# Editing a minibinder against a Bacteroidota 3-hydroxyacyl-ACP dehydratase

A glycine, offering backbone but no side chain, sat in the target strand that this 73-residue minibinder paired with. The target was a Bacteroidota 3-hydroxyacyl-ACP dehydratase, possibly a single domain of it. All structures and binding changes here were computed, and none was checked by measurement.

Target: MGILDLVIAEGGALKQFIPQRNPIIMVERLHLAEGGKTISSLTIMPDNIFCKDGFLEEPGLIENIAQTAALGVGYAYSNQSKNVPTGYIGAIQKLTIHKLPKSNSVICTEVNVEHEVFNTTLINGKISCEGEILVECSMKIFLDEKK

Starting binder: MEELEVLEADGYRVLVYRRLERSRELDIEAERLMVGDKPVHVLRDEDGEVIYVIVDNEPVSEEEFEEILEAVR

The predicted pose of the binder on its target:
């Protein structure tokens, strides 16, 4: 049984954990969210706003990683009956995009929290497709609890 | 300025990105600013060039979006 066979939440249920909505939401299924690790997946539909010429392009990949990180935070806050904060990207470091994933494929995104200091979270993110790593980065995420 | 596209769906307008160089480590800076009453998120490459711009999960009119583009360039 692979990790993608276990689904904690999917589709509309993700709206309780993150603020993004169609057409900007870039995560579809939550598979794991514990211990600072979050795993999500997304079926890349051909009409995804960030698809061009049959591939999910860079803005979609960046959003997918950031929103996967936000899913982990939102899920944790929801489980504690806390108001889910809004996060935004502060910086992306050591971003490497090896290859764009094709439309109609499923990408798997793993985020690991490295450090948390005040309202800043440093994560490492990876996107894979069929076992091949396509994207890697470190990302600084700021949490905005005013919302 | 490089070739940029305006992407539109369901009243949302997302600017637009520069294609990023593949298989190379890149650093990207993000900023958040207010244009009128709209919070705007801008990602820029190492040279300060805009990669993409998005408004905080809100639909924007074409007129509002043009104001945002002028503010971030």
């Amino acid at each position: 049984m692979g990790i993608l066979d276990l689904v904690i939440a999917e589709g509309g249920a993700l709206k309780q954990f993150i603020p993004q909505r169609n057409p900007i939401i870039m995560v579809e299924r939550l598979h794991l969210a514990e211990g600072g690790k979050t795993i999500s997946s997304l079926t890349i539909m051909p009409d995804n706003i960030f698809c061009k010429d049959g591939f999910l392009e860079e803005p979609g990949l960046i959003e997918n990683i950031a929103q996967t990180a936000a899913l982990g935070v939102g899920y944790a806050y929801s489980n504690q009956s806390k108001n889910v904060p809004t996060g935004y990207i502060g910086a992306i470091q050591k971003l490497t995009i090896h290859k764009l994933p094709k439309s109609n494929s499923v990408i798997c995104t793993e985020v690991n929290v490295e450090h948390e200091v005040f309202n800043t979270t440093l994560i490492n993110g990876k996107i894979s497709c069929e076992g091949e790593i396509l994207v890697e980065c470190s990302m600084k995420i700021f949490l905005d609890e005013k919302k | 300025m490089e070739e940029l596209e305006v992407l539109e769906a369901d009243g949302y307008r997302v600017l637009v990105y520069r294609r990023l160089e593949r298989s190379r480590e890149l650093d990207i800076e993000a900023e958040r600013l207010m244009v009128g009453d709209k919070p705007v998120h801008v990602l820029r490459d190492e040279d300060g060039e805009v990669i993409y711009v998005i408004v905080d999960n809100e639909p924007v009119s074409e007129e509002e979006f043009e104001e945002i583009l002028e503010a971030v360039r």

Each design was compared with the parent, the best binder up to that point. Edits always refer to the binder.

## 1. Tyr12→Arg, Glu25→Lys, Tyr52→Thr

Tyr12 lay against target Pro23 and Ile24, and Glu25 against target Lys94. Tyr52 contacted target Pro59 and Ile62 and hydrogen-bonded to Glu63. Predicted binding was far weaker. The binder could not be placed reliably, so the cause was unclear, though losing both aromatic rings may have contributed.

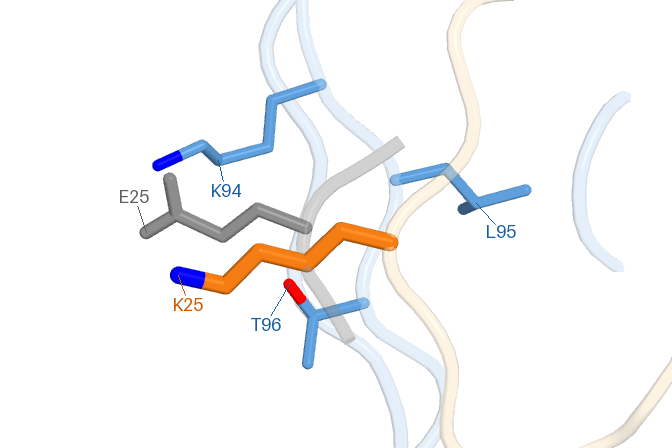
Glu25→Lys near target Lys94, Leu95 and Thr96, with the old side chain gray, the new one orange and target residues blue. In every panel, a dashed line is a polar contact in that particular model; the description keeps to bonds found in a majority of the models.

## 2. Ser23→Asn, Ile54→Trp

Loop residue Ser23 paired its backbone with target Ile97, while Ile54, in strand 5, touched target Ile24. The design scored above the parent and replaced it. Asn23 kept the pairing and added a hydrogen bond to target His98, whereas Trp54 only grazed target Glu63 and Ile89. The longer amide's reach may have helped, but neither edit was tested alone.

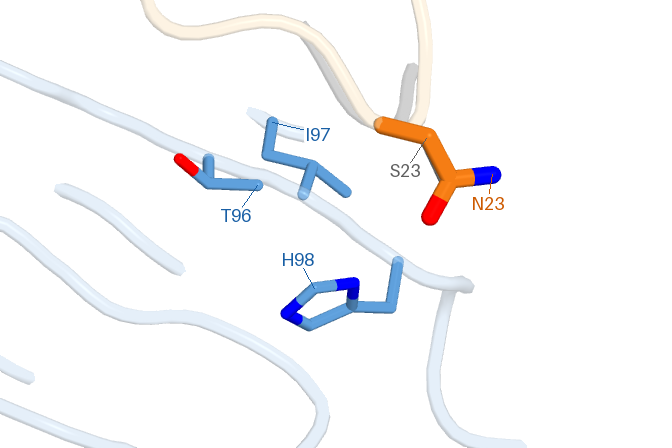
Ser23→Asn beside target Thr96, Ile97 and His98.

## 3. Ala30→Gly

In strand 3, Ala30 rested against target Ile89 and Gly90 and shared a backbone hydrogen bond with the glycine. The edit was predicted to stabilize the complex and was carried forward. Gly30 kept that bond, binder Leu43 reached target Ile89, and binder Arg32 regained a salt bridge to target Asp144 lost in design 2. Glycine usually weakens a strand, but removing the methyl may have let these surfaces settle closer.

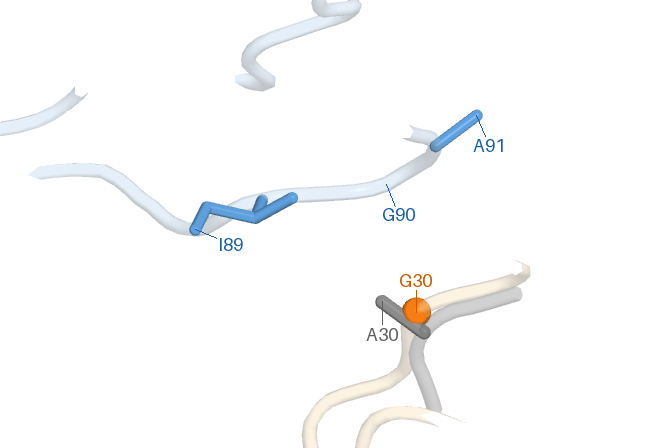
Ala30→Gly opposite target Ile89, Gly90 and Ala91.

## 4. Ile28→Val, Glu31→Asp

Also in strand 3, Ile28 met target Ile92 through backbone and side chain, while Glu31 brushed target Tyr88 and Ile89. This pair scored below the parent. The contacts were unchanged and offered no explanation, although valine buries less surface and aspartate suits strands poorly.

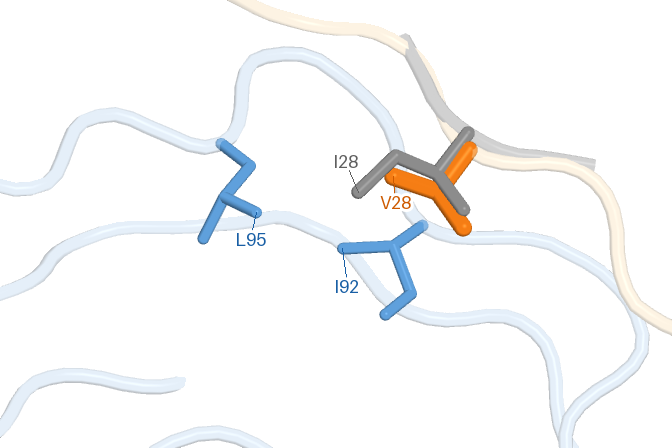
Ile28→Val near target Ile92 and Leu95.

## 5. Arg22→Gly

Arg22 reached from its loop across target Ile97 and Leu100. Predicted binding became much weaker. Gly22 kept only a faint contact with target Ile97, which binder Leu20 no longer touched. Arginine's long aliphatic stem had probably covered this hydrophobic patch, and glycine may also have loosened the loop.

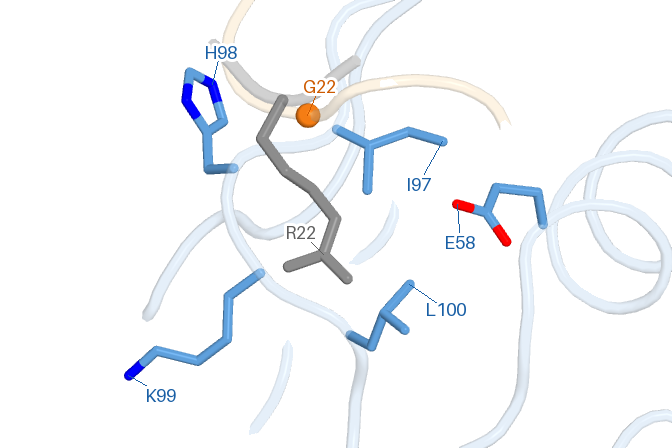
Arg22→Gly with target Glu58 and Ile97 through Leu100.

## 6. Arg19→Leu, Asn23→Glu, Asn57→Thr

Among these loop residues, Arg19 formed a salt bridge with target Glu57, Asn23 bonded to target Ile97 and His98, and Asn57 hydrogen-bonded to the backbone of target Pro19. The design scored far below the parent. Glu23 kept its bonds, but Leu19 lay against target Glu58, Thr57 lost its hydrogen bond, and binder Leu20 lost side-chain contact with target Glu58 and Ile97. A disturbed loop was plausible, though no edit could be singled out.

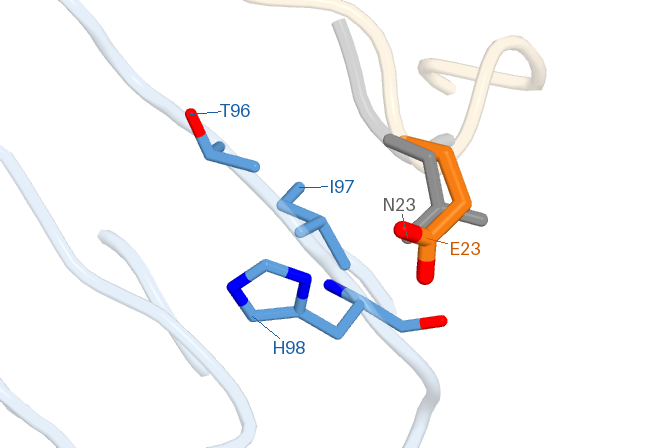
Asn23→Glu beside target Thr96, Ile97 and His98.

## 7. Leu26→Thr

Leu26, in strand 3, made backbone hydrogen bonds with target Lys94 and Leu95. The substitution was predicted to destabilize the complex. Thr26 kept those bonds, so the contacts did not explain it. A shorter, beta-branched side chain may have fitted this position less well.

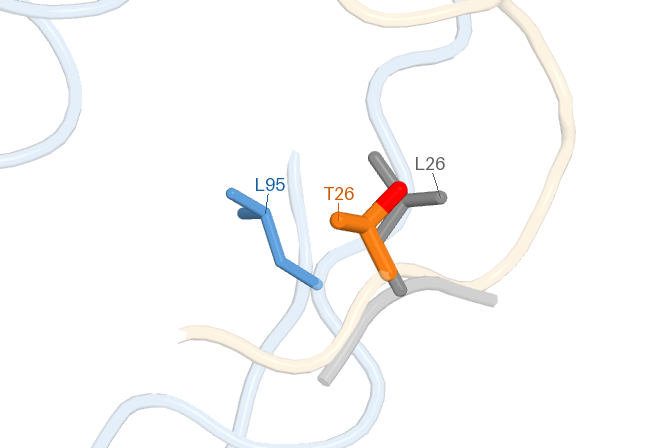
Leu26→Thr next to target Leu95.

## 8. Glu25→Asn

Loop residue Glu25 lay against target Lys94. With asparagine, predicted binding was weaker. Asn25 retained that contact and even added a hydrogen bond to target Thr96. Losing a negative charge beside the lysine probably cost more than the new bond returned.

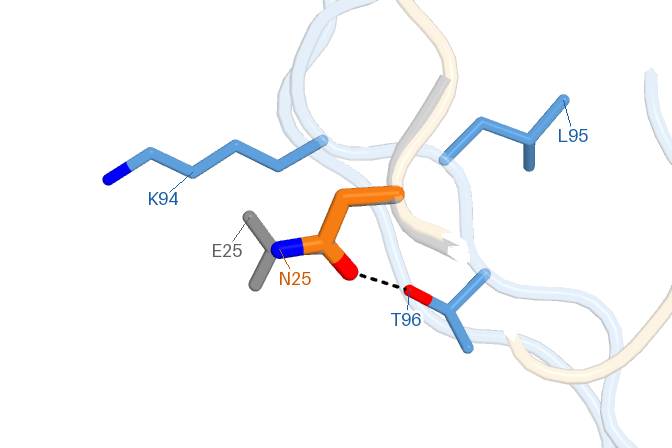
Glu25→Asn near target Lys94, Leu95 and Thr96.

## 9. Arg19→Leu, Arg32→Pro, Tyr52→Thr

Arg19 paired with target Glu57, Arg32 with target Tyr88 and Asp144, and Tyr52 with target Pro59 and Glu63. Together the edits were predicted to destabilize the complex severely. No dependable binding arrangement emerged. Proline lacks a backbone NH and could have distorted strand 3, but its effect was not separable from the others.

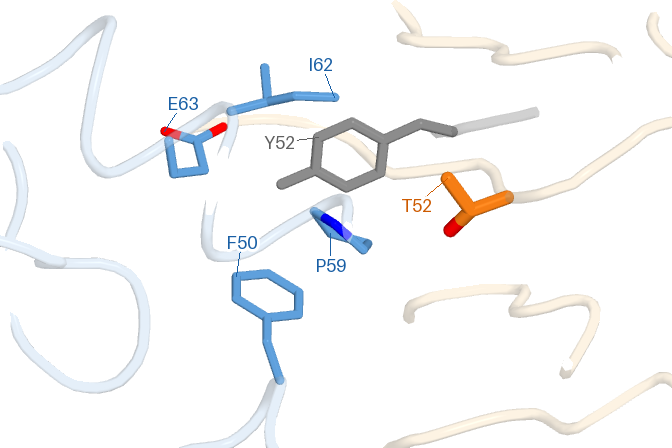
Tyr52→Thr with target Phe50, Pro59, Ile62 and Glu63.

## 10. Glu25→Ile, Leu26→Val

Glu25 touched target Lys94, and Leu26 paired with the backbone of target Lys94 and Leu95. The result scored far below the parent. The binder shifted, that pairing disappeared, and binder Leu20 and Arg22 left target Ile97. Adjacent beta-branched residues may have strained the entry into strand 3, compounding the lost charge.

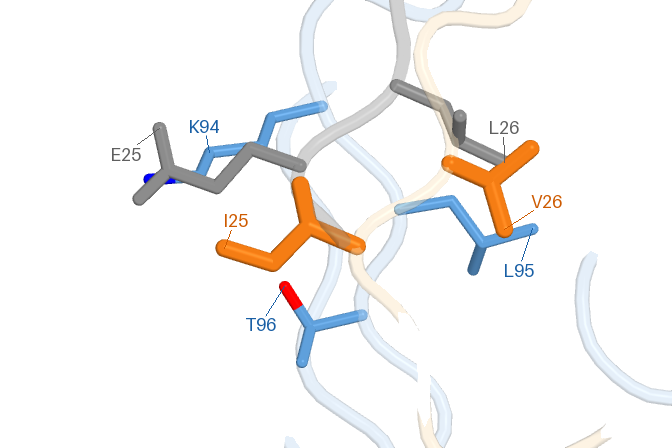
Glu25→Ile and Leu26→Val beside target Lys94, Leu95 and Thr96.

## 11. Tyr52→Thr

From strand 5, Tyr52 covered target Pro59 and hydrogen-bonded to target Glu63. This edit alone made predicted binding far weaker. Thr52 hardly reached the proline and lost the hydrogen bond, apparently being too short to replace the ring. This loss may also have contributed in designs 1 and 9.

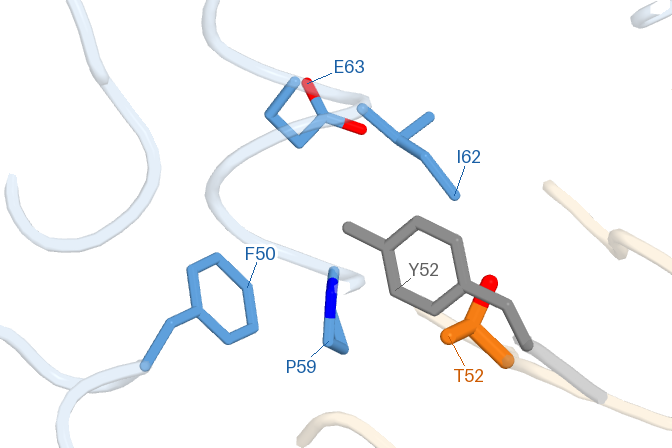
Tyr52→Thr facing target Phe50, Pro59, Ile62 and Glu63.

## 12. Tyr12→Arg, Arg22→Leu, Trp54→Ile

Tyr12, in strand 2, contacted target Pro23 and Ile24, Arg22 spanned target Ile97 and Leu100, and Trp54 skimmed target Glu63 and Ile89. A large destabilization was predicted. Ile54 recovered target Ile24, but Arg12 found no lasting partner and Leu22 touched only target Ile97. Reduced hydrophobic coverage was a likely cause, with each edit's share unknown.

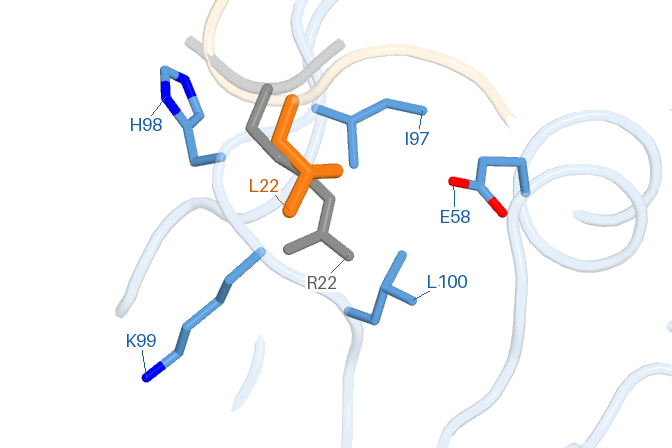
Arg22→Leu with target Glu58 and Ile97 through Leu100.

## 13. Ile28→Ala, His41→Arg

Ile28 sat against target Ile92, and His41, in strand 4, against target Tyr88. The design scored below the parent. Both contacts survived, and Arg41 added a hydrogen bond to the backbone of target Gly87. As in design 4, a smaller residue 28 may have buried less surface, but it was never changed alone.

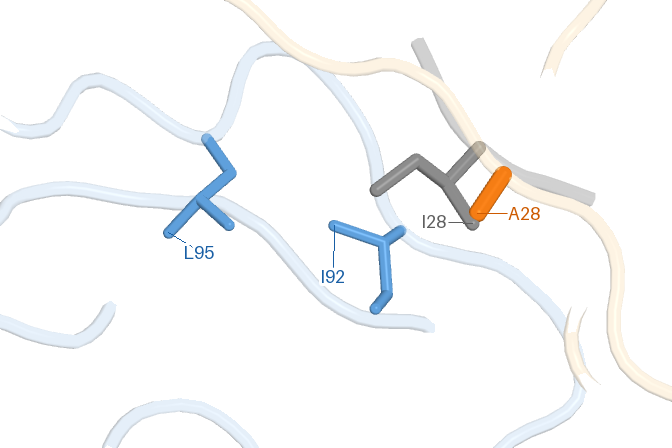
Ile28→Ala near target Ile92 and Leu95.

## 14. Arg32→Val

Arg32 leaned on target Tyr88 from strand 3 and formed a salt bridge with target Asp144. Predicted binding was weaker after the swap. Val32 still touched the tyrosine but could not pair with the aspartate, suggesting that the charge mattered.

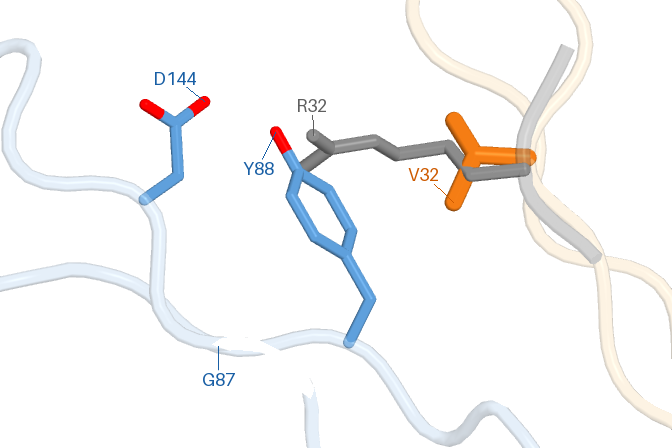
Arg32→Val with target Gly87, Tyr88 and Asp144.

## 15. Tyr17→Leu, Arg19→Asn, Glu29→Lys

Tyr17, in strand 2, touched target Pro59 and hydrogen-bonded to target Glu57, which also paired with Arg19. Glu29, in strand 3, grazed target Gly90. The edits were predicted to stabilize the complex, and this design became the parent.

Leu17 made no persistent contact, Asn19 brushed target Glu58, and Lys29 brushed target Gly90 and Ala91, none of which explained the gain. In this model, binder Arg18 and Arg22 formed salt bridges with target Glu57 and Glu58 respectively, perhaps compensating for Arg19.

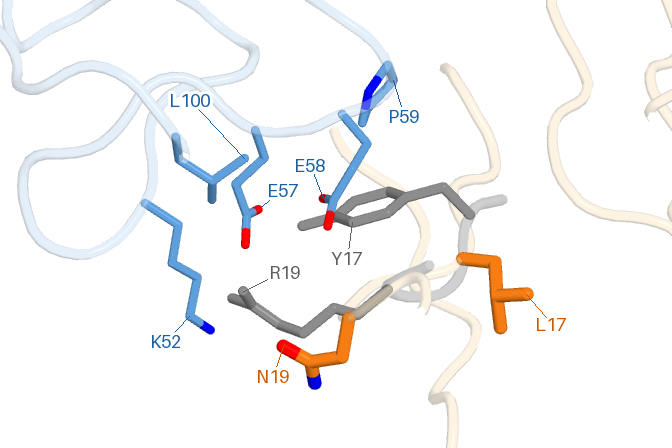
Tyr17→Leu and Arg19→Asn with target Lys52, Glu57, Glu58, Pro59 and Leu100.

## 16. Glu25→Arg, Gly30→Ala, Pro39→Phe

Glu25 contacted target Lys94, Gly30 bonded to target Gly90, and Pro39, in strand 4, had no regular target partner. The design scored far below the parent. Arg25 put a positive charge beside the lysine, Ala30 again pressed against target Ile89 and Gly90, and Phe39 found no partner either. Charge repulsion and crowding would fit designs 8 and 3, though neither was isolated here.

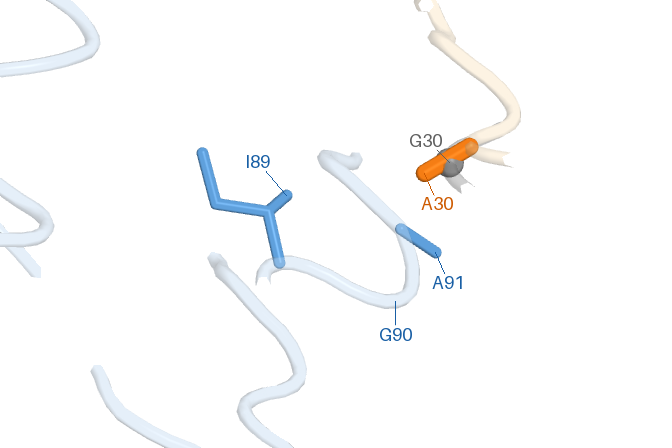
Gly30→Ala opposite target Ile89, Gly90 and Ala91.

## What the target wants from a binder

Design 15 was the best overall, with a confidently modelled interface and predicted binding far stronger than the starting binder's. It carried Tyr17→Leu, Arg19→Asn, Ser23→Asn, Glu29→Lys, Ala30→Gly and Ile54→Trp.

Final binder: MEELEVLEADGYRVLVLRNLERNRELDIKGERLMVGDKPVHVLRDEDGEVIYVWVDNEPVSEEEFEEILEAVR

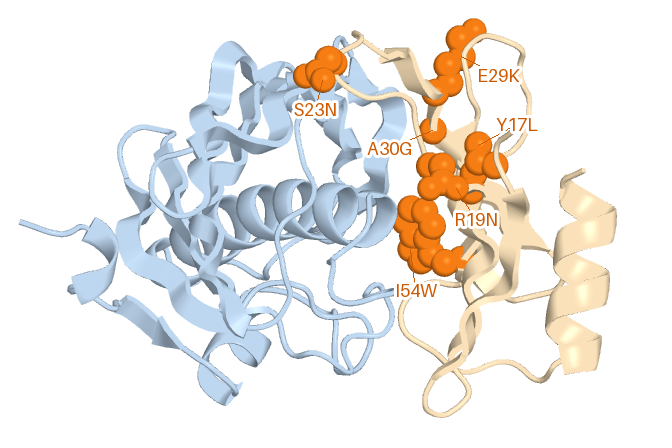
The final complex, with the target pale blue, the binder pale orange and side chains that differ from the start as orange spheres.

The predictions favored backbone pairing from binder residues 23, 26, 28 and 30 along the target's Gly90 to Ile97 stretch. Within that segment they preferred glycine at 30, leucine at 26 and, less certainly, isoleucine at 28 and asparagine at 23.

Around it, they favored Tyr52 over target Pro59, a long Arg22 across target Ile97 and Leu100, an acidic residue 25 beside target Lys94, and a basic residue 32 near target Asp144. Binder Leu7, Ala9, Tyr12 and Val14 covered the hydrophobic patch of target Pro23, Ile24, Ile49 and Phe50, though none was tested alone.

The predictions argued against shortening residues 22 or 52, beta-branching at 26, and removing the charges at 25 or 32, even in exchange for a new hydrogen bond.